Reading a minibinder interface on a Bacteroidota phosphoribulokinase/uridine kinase domain

The surface covered by this binder was made largely of loops, bordered by short stretches of helix. It offered exposed tryptophans and valines, open backbone groups for hydrogen bonding, and patches of both positive and negative charge. It belonged to the target, a phosphoribulokinase/uridine kinase domain-containing protein from Bacteroidota. All structures and effects on binding described here came from computer prediction, not from laboratory measurement.

Target sequence: MIIAIGGVSTAGKTTLAKQLREHFHDFKVITVCQDDFVRPVDEIPVIQNRVDWEHPDSIDHERFMSSIIAEKNENDIVIAEGLMIYWHQPLLKYFDKRIFVEVDHATFLHRKAKDNRWGHEPDWYIDHIWKNYLLFGKPPENESYLSITGNWSIALKPILAYLKS

Starting binder sequence: SSDDEEREELERAKRRRDRKLRNFIHKSEKDLTKILENYRDGGISEEEFIRNLEDLKRKIEDEAREYEAFMEDYRARQ

The predicted pose of the binder on its target:
Amino acid sequence: MIIAIGGVSTAGKTTLAKQLREHFHDFKVITVCQDDFVRPVDEIPVIQNRVDWEHPDSIDHERFMSSIIAEKNENDIVIAEGLMIYWHQPLLKYFDKRIFVEVDHATFLHRKAKDNRWGHEPDWYIDHIWKNYLLFGKPPENESYLSITGNWSIALKPILAYLKS
Amino acid sequence: SSDDEEREELERAKRRRDRKLRNFIHKSEKDLTKILENYRDGGISEEEFIRNLEDLKRKIEDEAREYEAFMEDYRARQ
């Protein structure tokens, strides 16, 4: 089974992936993180003298897809998570279950302000993250998916019911 | 035969390990780029900048040791 988890940076995708791994501890489970499949920096578009990590071309989508397919052959459950997980059309047909973690703009801004993994990004770039997420991060409207809130602790029960359907 | 199956499994493990290393290299380049950009733009103190570079260095050293350990075992099974 291949489970996709989408959502903006700080929405809770990694936390949810961890909760699912803990729940399915009796199965062979692996997480494939889209952020591990960035392209070489010199191949990524630049915006206002910064590398545009929010652009779809920042990700090697074919290499990401190939890794998901390969891991499916070795594992019972593949959890694929990423900001732009629903962007690459050829990948969509491989997802058995599609989850989208939504946060409101205020929650996103609050969490980004506290995120110090690489220091603080300028306000215009944080705004760019949100705008590009709205353009490239949401699942297609005509596709089946489970939408859940990441504004607070994620309720696992409805997700598990969806995964069994 | 079981020898063919074991060799195929070993080669699959090698391909998976190489993919992990390639992904780590590109991810490390992303981390370094973000650290440098945020320092340039005033989003990180000198102390935090140095600490983040030291943490990245440690992560690279750890990955290199893990890859070498894998390759030592892989060569022994060839």
């Amino acid at each position: 089974m291949i489970i996709a988890i989408g959502g903006v940076s700080t929405a809770g995708k990694t936390t949810l992936a961890k909760q699912l791994r803990e729940h399915f501890h009796d199965f062979k489970v692996i997480t494939v993180c889209q952020d591990d499949f960035v392209r070489p920096v010199d191949e990524i578009p630049v915006i206002q003298n910064r590398v545009d990590w929010e652009h779809p071309d920042s990700i090697d989508h074919e290499r990401f897809m190939s890794s998901i397919i390969a891991e499916k052959n070795e594992n019972d459950i593949v959890i694929a998570e990423g900001l732009m997980i629903y962007w690459h059309q050829p990948l969509l047909k491989y997802f058995d279950k599609r989850i989208f973690v939504e946060v409101d703009h205020a929650t996103f801004l609050h969490r980004k302000a506290k995120d110090n993994r690489w220091g603080h990004e300028p306000d215009w770039y944080i705004d760019h993250i949100w705008k590009n997420y709205l353009l490239f991060g949401k699942p297609p409207e005509n596709e089946s998916y489970l939408s859940i809130t990441g504004n607070w602790s994620i309720a696992l029960k409805p997700i598990l019911a969806y995964l069994k359907s | 035969s079981s020898d063919d199956e074991e060799r195929e499994e070993l080669e699959r493990a090698k391909r998976r390990r190489d993919r992990k290393l390639r992904n780590f290299i590109h991810k490390s380049e992303k981390d370094l780029t973000k650290i440098l950009e945020n320092y340039r733009d005033g989003g990180i103190s000198e102390e935090e900048f140095i600490r983040n570079l030291e943490d990245l260095k440690r992560k690279i050293e750890d990955e290199a040791r893990e890859y070498e350990a894998f390759m030592e075992d892989y060569r022994a099974r060839q």

The 78-residue binder laid its first helix across this surface. The early turns faced target Arg63, Glu71 and Glu74, the middle crossed target Val38, Pro40, Val41 and Trp53, and the far end met target Arg50 and the loop containing Trp118. Each step made one mutation in the baseline, meaning the best design so far, which at the outset was the starting sequence.

1. In the presence of E29L, predicted binding appeared unaffected. Binder Glu29, on the first helix, had rested against target Val41 and hydrogen bonded to its backbone. Leucine could not make that bond and only grazed the valine. The contact was therefore probably dispensable, and the baseline kept Glu29.

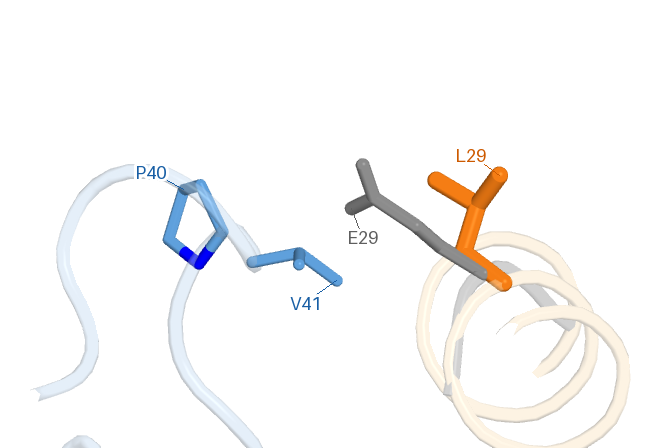
E29L beside target Pro40 and Val41, with the old side chain in gray, the new one in orange and target residues in blue. Dashes in these pictures mark polar contacts in a single prediction; the text counts only contacts that most of the models share.

2. When the binder carried G43E, its predicted affinity fell sharply. Binder Gly43, in the loop after the first helix, had made a backbone-to-backbone hydrogen bond with target His120. The variant could not be placed reliably on the target, so its contacts could not be read. One possible cause was the negative charge brought near target Glu121. The mutation was dropped.

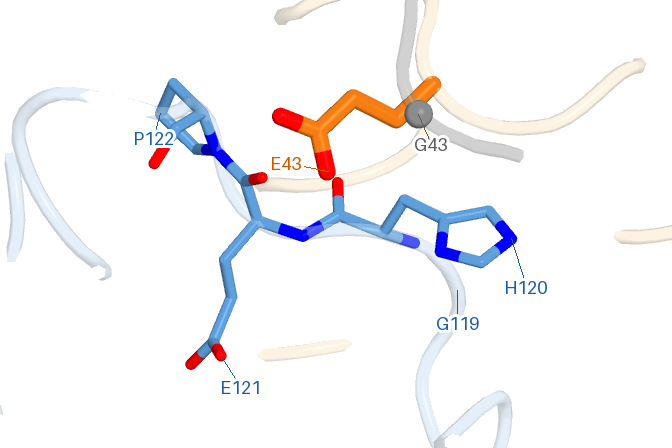
G43E laid onto the earlier design's pose, with target Gly119, His120, Glu121 and Pro122.

3. For D41N, the model gave greatly impaired binding. Binder Asp41, at the end of the first helix, had formed a salt bridge with target Arg50. Asparagine, similar in size but uncharged, hardly reached the arginine, and binder Arg40 also lost its hydrogen bond to the backbone of target Asn49. So conservative a change suggested that the charge itself mattered, and Asp41 stayed.

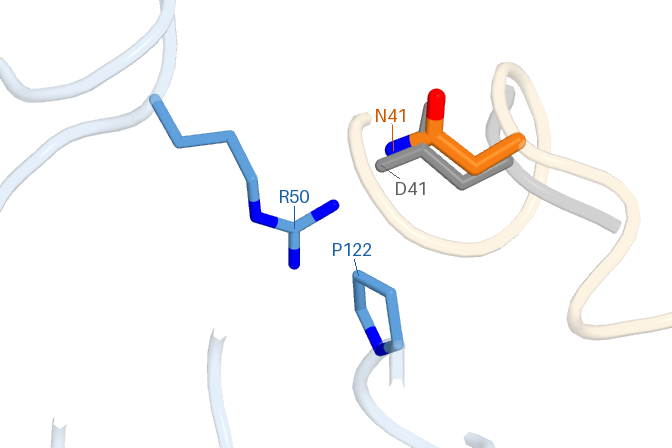
D41N with target Arg50 and Pro122.

4. The K30L variant was predicted to bind far less tightly than the baseline. Binder Lys30, midway along the first helix, had lain against target Val38 and Trp53, and leucine did the same. Elsewhere, binder Glu37 gained a backbone hydrogen bond with target Arg50, while binder Arg16 lost its salt bridge to target Glu71 and binder Asn23 left target Phe37. The local contacts did not explain so large a loss. Lys30 was retained.

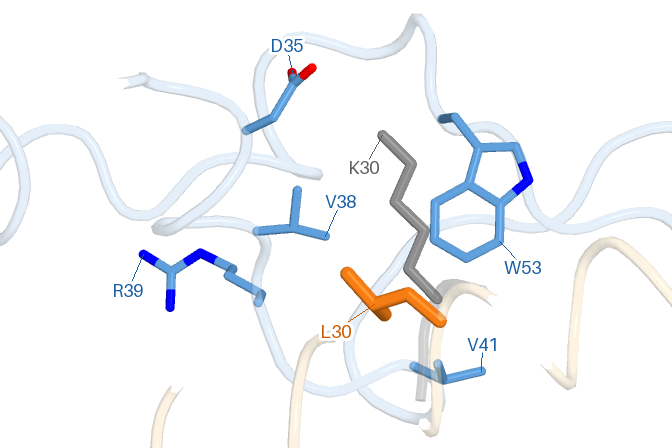
K30L among target Asp35, Val38, Arg39, Val41 and Trp53.

5. D41I was predicted to be detrimental to binding. Isoleucine gave up the salt bridge from binder Asp41 to target Arg50 and leaned on target Pro122 instead, and binder Arg40 again lost its bond to target Asn49. The loss was milder than with asparagine, perhaps because the nonpolar contact offered partial compensation. Both results pointed to a need for negative charge here, and the baseline was unchanged.

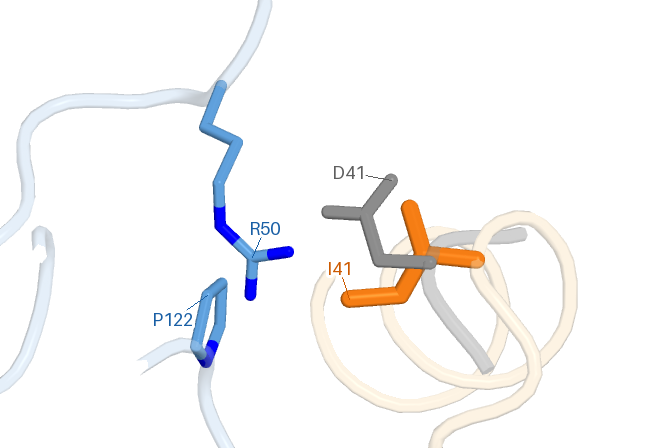
D41I with target Arg50 and Pro122.

6. With N52Y present, predicted binding appeared enhanced. Binder Asn52, on the second helix, had only brushed target Arg117. The larger tyrosine hydrogen bonded to the backbone of target Asn116 and settled against target Trp118 and Gly119. Binder Arg40 also gained packing with target Asn49, although binder Lys30 slipped off target Val38. A ring tipped with a hydroxyl seemed well suited to a loop offering both aromatic surface and exposed backbone. This variant became the baseline.

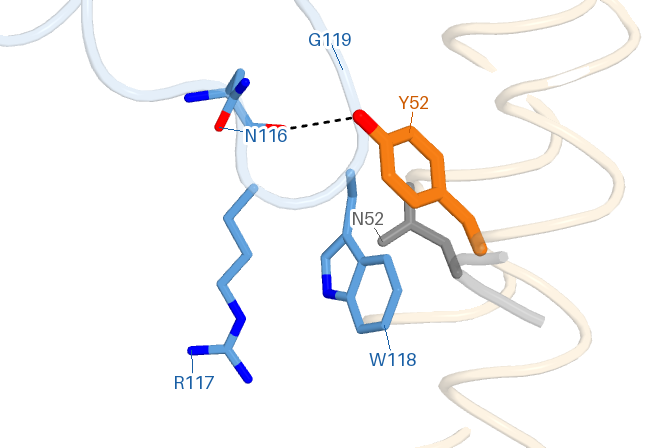
N52Y with target Asn116, Arg117, Trp118 and Gly119.

7. When the binder carried K30M, its predicted affinity held steady. In this baseline, binder Lys30 lay against target Trp53, and methionine covered both Trp53 and Val38. Binder Lys34 and Asn38 gained packing on the target's Trp118 loop, but the salt bridges from binder Arg19 to target Glu71 and from binder Lys34 to target Glu121 were lost. Position 30 apparently did not need a charge. It may have preferred a long, unbranched chain, although leucine had been tried on an earlier baseline. The mutation was not adopted.

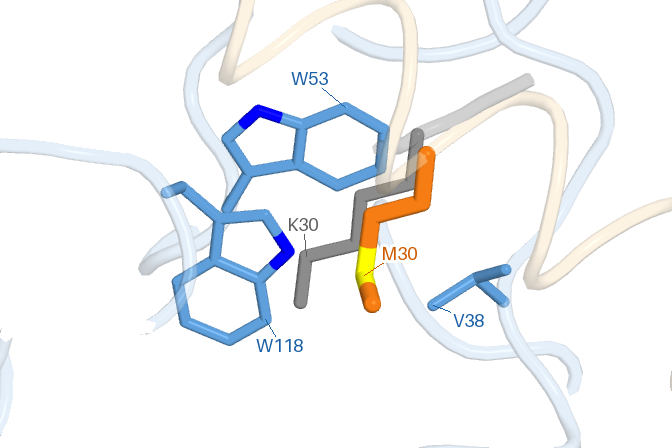
K30M with target Val38, Trp53 and Trp118.

8. For G43S, the model gave impaired binding. Serine lost the backbone hydrogen bond between binder Gly43 and target His120, and made only glancing contact with that residue and target Arg50. The bonds from binder Glu29 and Arg40 to the backbones of target Val41 and Asn49 also disappeared. Serine seemed to disturb the loop's fit while offering little in return, so Gly43 stayed.

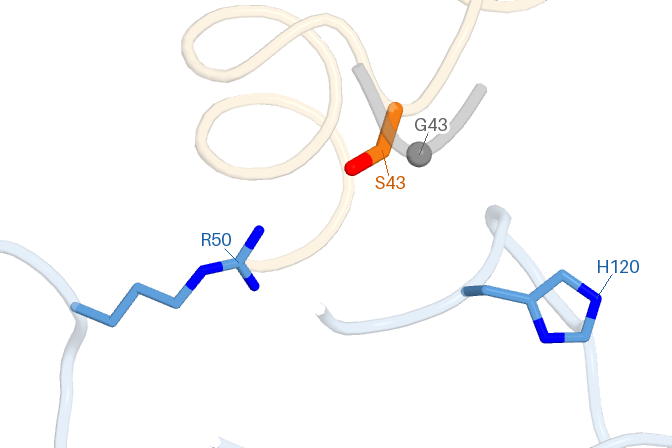
G43S with target Arg50 and His120.

9. The N38E variant was predicted to bind much less tightly than the baseline. Binder Asn38, late in the first helix, had linked separate target loops by hydrogen bonding to Arg50 and to the backbone of Trp118. No dependable arrangement of the complex emerged with glutamate. Its side chain is longer, cannot donate a hydrogen bond as an amide does, and would have placed negative charge near target Glu121. Any of these could have been responsible, and Asn38 was kept.

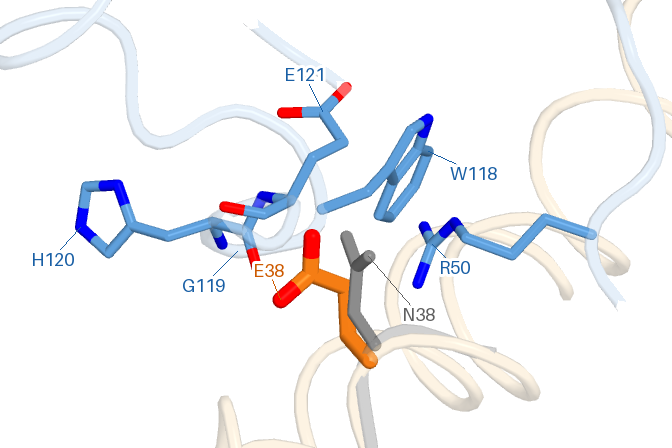
N38E laid onto the earlier design's pose, with target Arg50, Trp118, Gly119, His120 and Glu121.

10. H26L was predicted to be beneficial for binding. Binder His26, on the first helix, had rested on target Val38 and Pro40, and leucine touched the same residues, so no new contact accounted for the gain. Plausibly, a hydrocarbon side chain matched this nonpolar patch better than a polar ring did, and leucine also favors helices. H26L joined N52Y in the baseline.

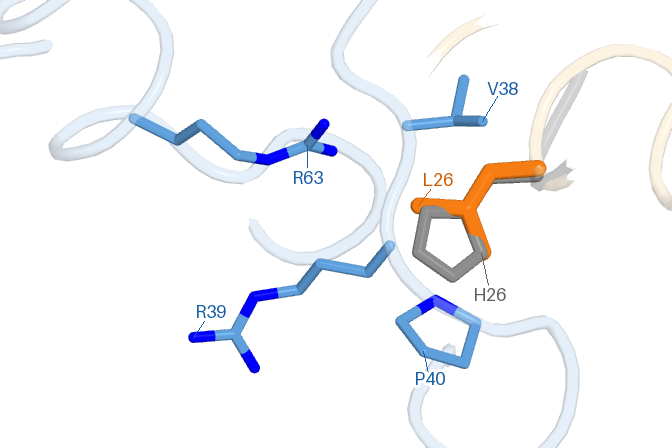
H26L with target Val38, Arg39, Pro40 and Arg63.

11. In the presence of Y52P, predicted binding appeared severely diminished. Binder Tyr52 had been hydrogen bonding to the backbone of target Asn116 and lying against target Trp118. With proline, the binder's position on the target became uncertain. Proline has neither the reach nor the hydroxyl of tyrosine, and it may also have distorted the second helix. Tyr52 remained.

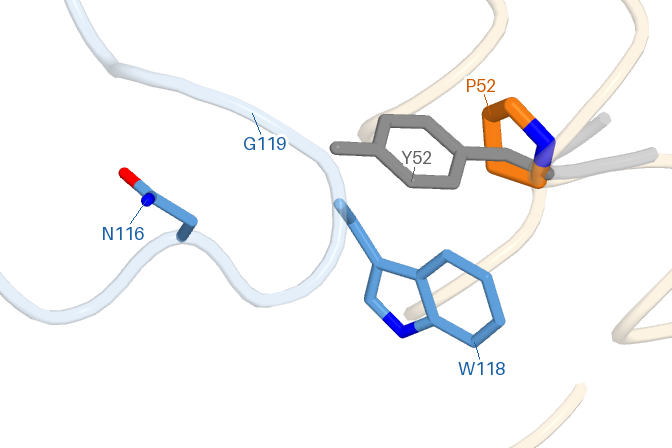
Y52P laid onto the earlier design's pose, with target Asn116, Trp118 and Gly119.

12. When the binder carried G43M, its predicted affinity stayed about level. Methionine traded the backbone bond between binder Gly43 and target His120 for packing against target Pro122. Binder Asp31 gained a salt bridge to target Arg117, and binder Lys34 engaged that residue's backbone and target Trp118. Meanwhile, binder Thr33 left target Trp53 and binder Ile44 left target Gly119. Glycine was thus not essential, at least on this baseline: the new contacts may have offset the losses, as had not happened with serine. The baseline kept Gly43.

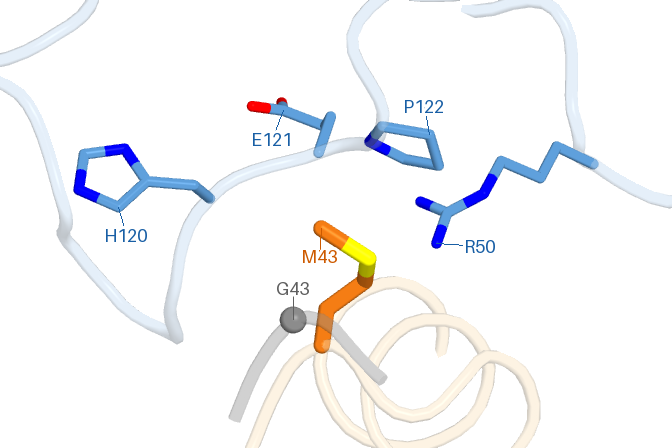
G43M with target Arg50, His120, Glu121 and Pro122.

13. For L26I, the model gave strongly impaired binding. Binder Leu26 had covered target Val38 and Pro40, whereas isoleucine reached only Val38. Binder Arg16 gained a salt bridge to target Glu74, but the links from binder Lys34 to target Glu121 and from binder Gly43 to target His120 were lost. Since the two side chains are isomers, shape was the likely cause. Isoleucine branches next to the backbone, which changes its reach and suits a helix less well. Leu26 stayed.

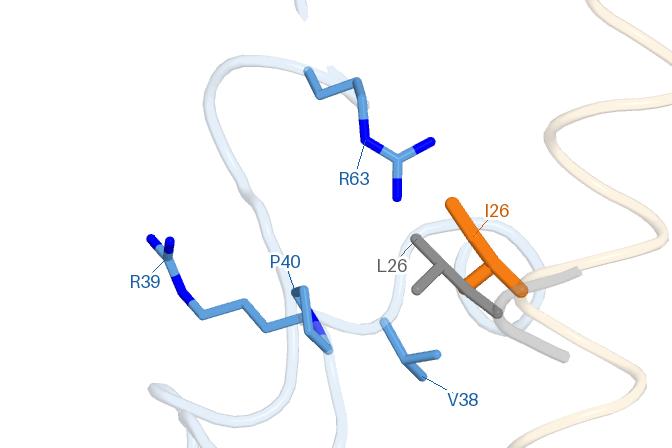
L26I with target Val38, Arg39, Pro40 and Arg63.

14. The K34Y variant was predicted to bind about as tightly as the baseline. Binder Lys34, on the first helix, had formed a salt bridge with target Glu121. Tyrosine replaced it with a hydrogen bond and nestled against target Trp53, Trp118 and Glu121. Among other shifts, binder Lys30 regained target Val38, while binder Lys27 lost its salt bridge to target Asp36 and binder Thr33 left target Val51. Gains and losses seemed to cancel, and the mutation was not carried forward.

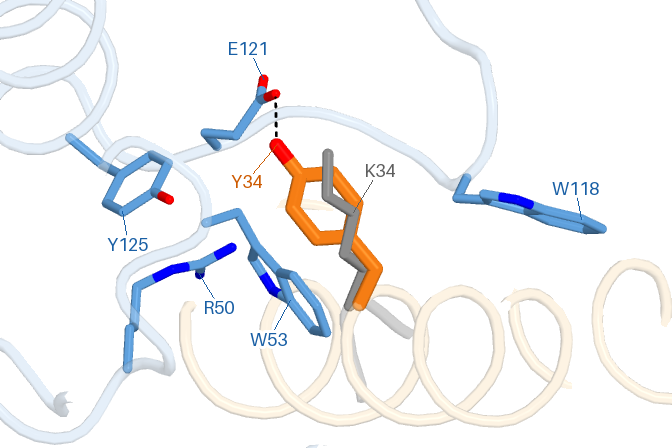
K34Y among target Arg50, Trp53, Trp118, Glu121 and Tyr125.

15. E29D was predicted to be neutral for binding. The shorter aspartate still touched target Val41 but lacked the hydrogen bond that binder Glu29 had made to its backbone, and binder Lys34 gained contact with target Trp118. As with leucine, losing this bond appeared to cost little. Glu29 was left in place.

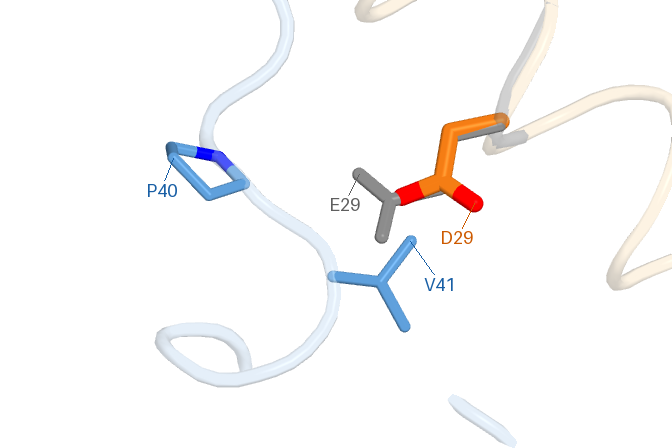
E29D beside target Pro40 and Val41.

The best design overall carried N52Y and H26L. It was predicted to bind far better than the starting design, and its interface was modelled with confidence.

Final binder sequence: SSDDEEREELERAKRRRDRKLRNFILKSEKDLTKILENYRDGGISEEEFIRYLEDLKRKIEDEAREYEAFMEDYRARQ

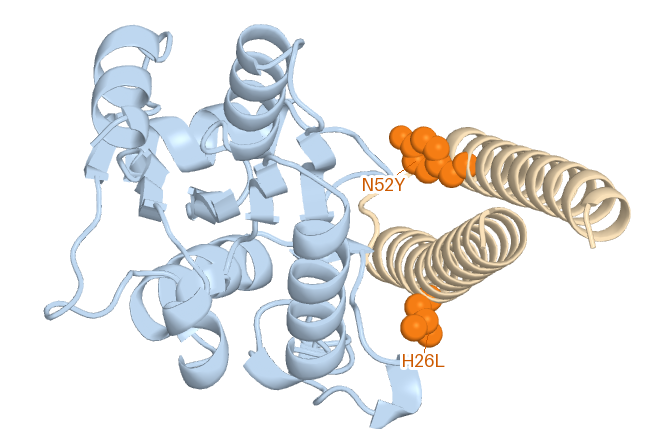
The whole final complex, with the target in pale blue, the binder in pale orange and the side chains that differ from the start as orange spheres.

The predictions favored a binder with leucine at position 26, covering target Val38 and Pro40, and tyrosine at 52, meeting target Trp118 and the backbone of Asn116. Around target Arg50, they favored a negative charge at binder position 41 and a short amide at 38 that could also reach the Trp118 backbone. Binder Glu37 shared this site but was never varied.

Other binder positions allowed some choice in the models. Position 29 accepted glutamate, aspartate or leucine; 30 took the long, flexible lysine or methionine; 34 took lysine or tyrosine, both able to engage target Glu121; and 43 took glycine or methionine. The predictions argued against isoleucine at 26, leucine at 30, glutamate at 38, uncharged replacements at 41, glutamate or serine at 43, and proline at 52.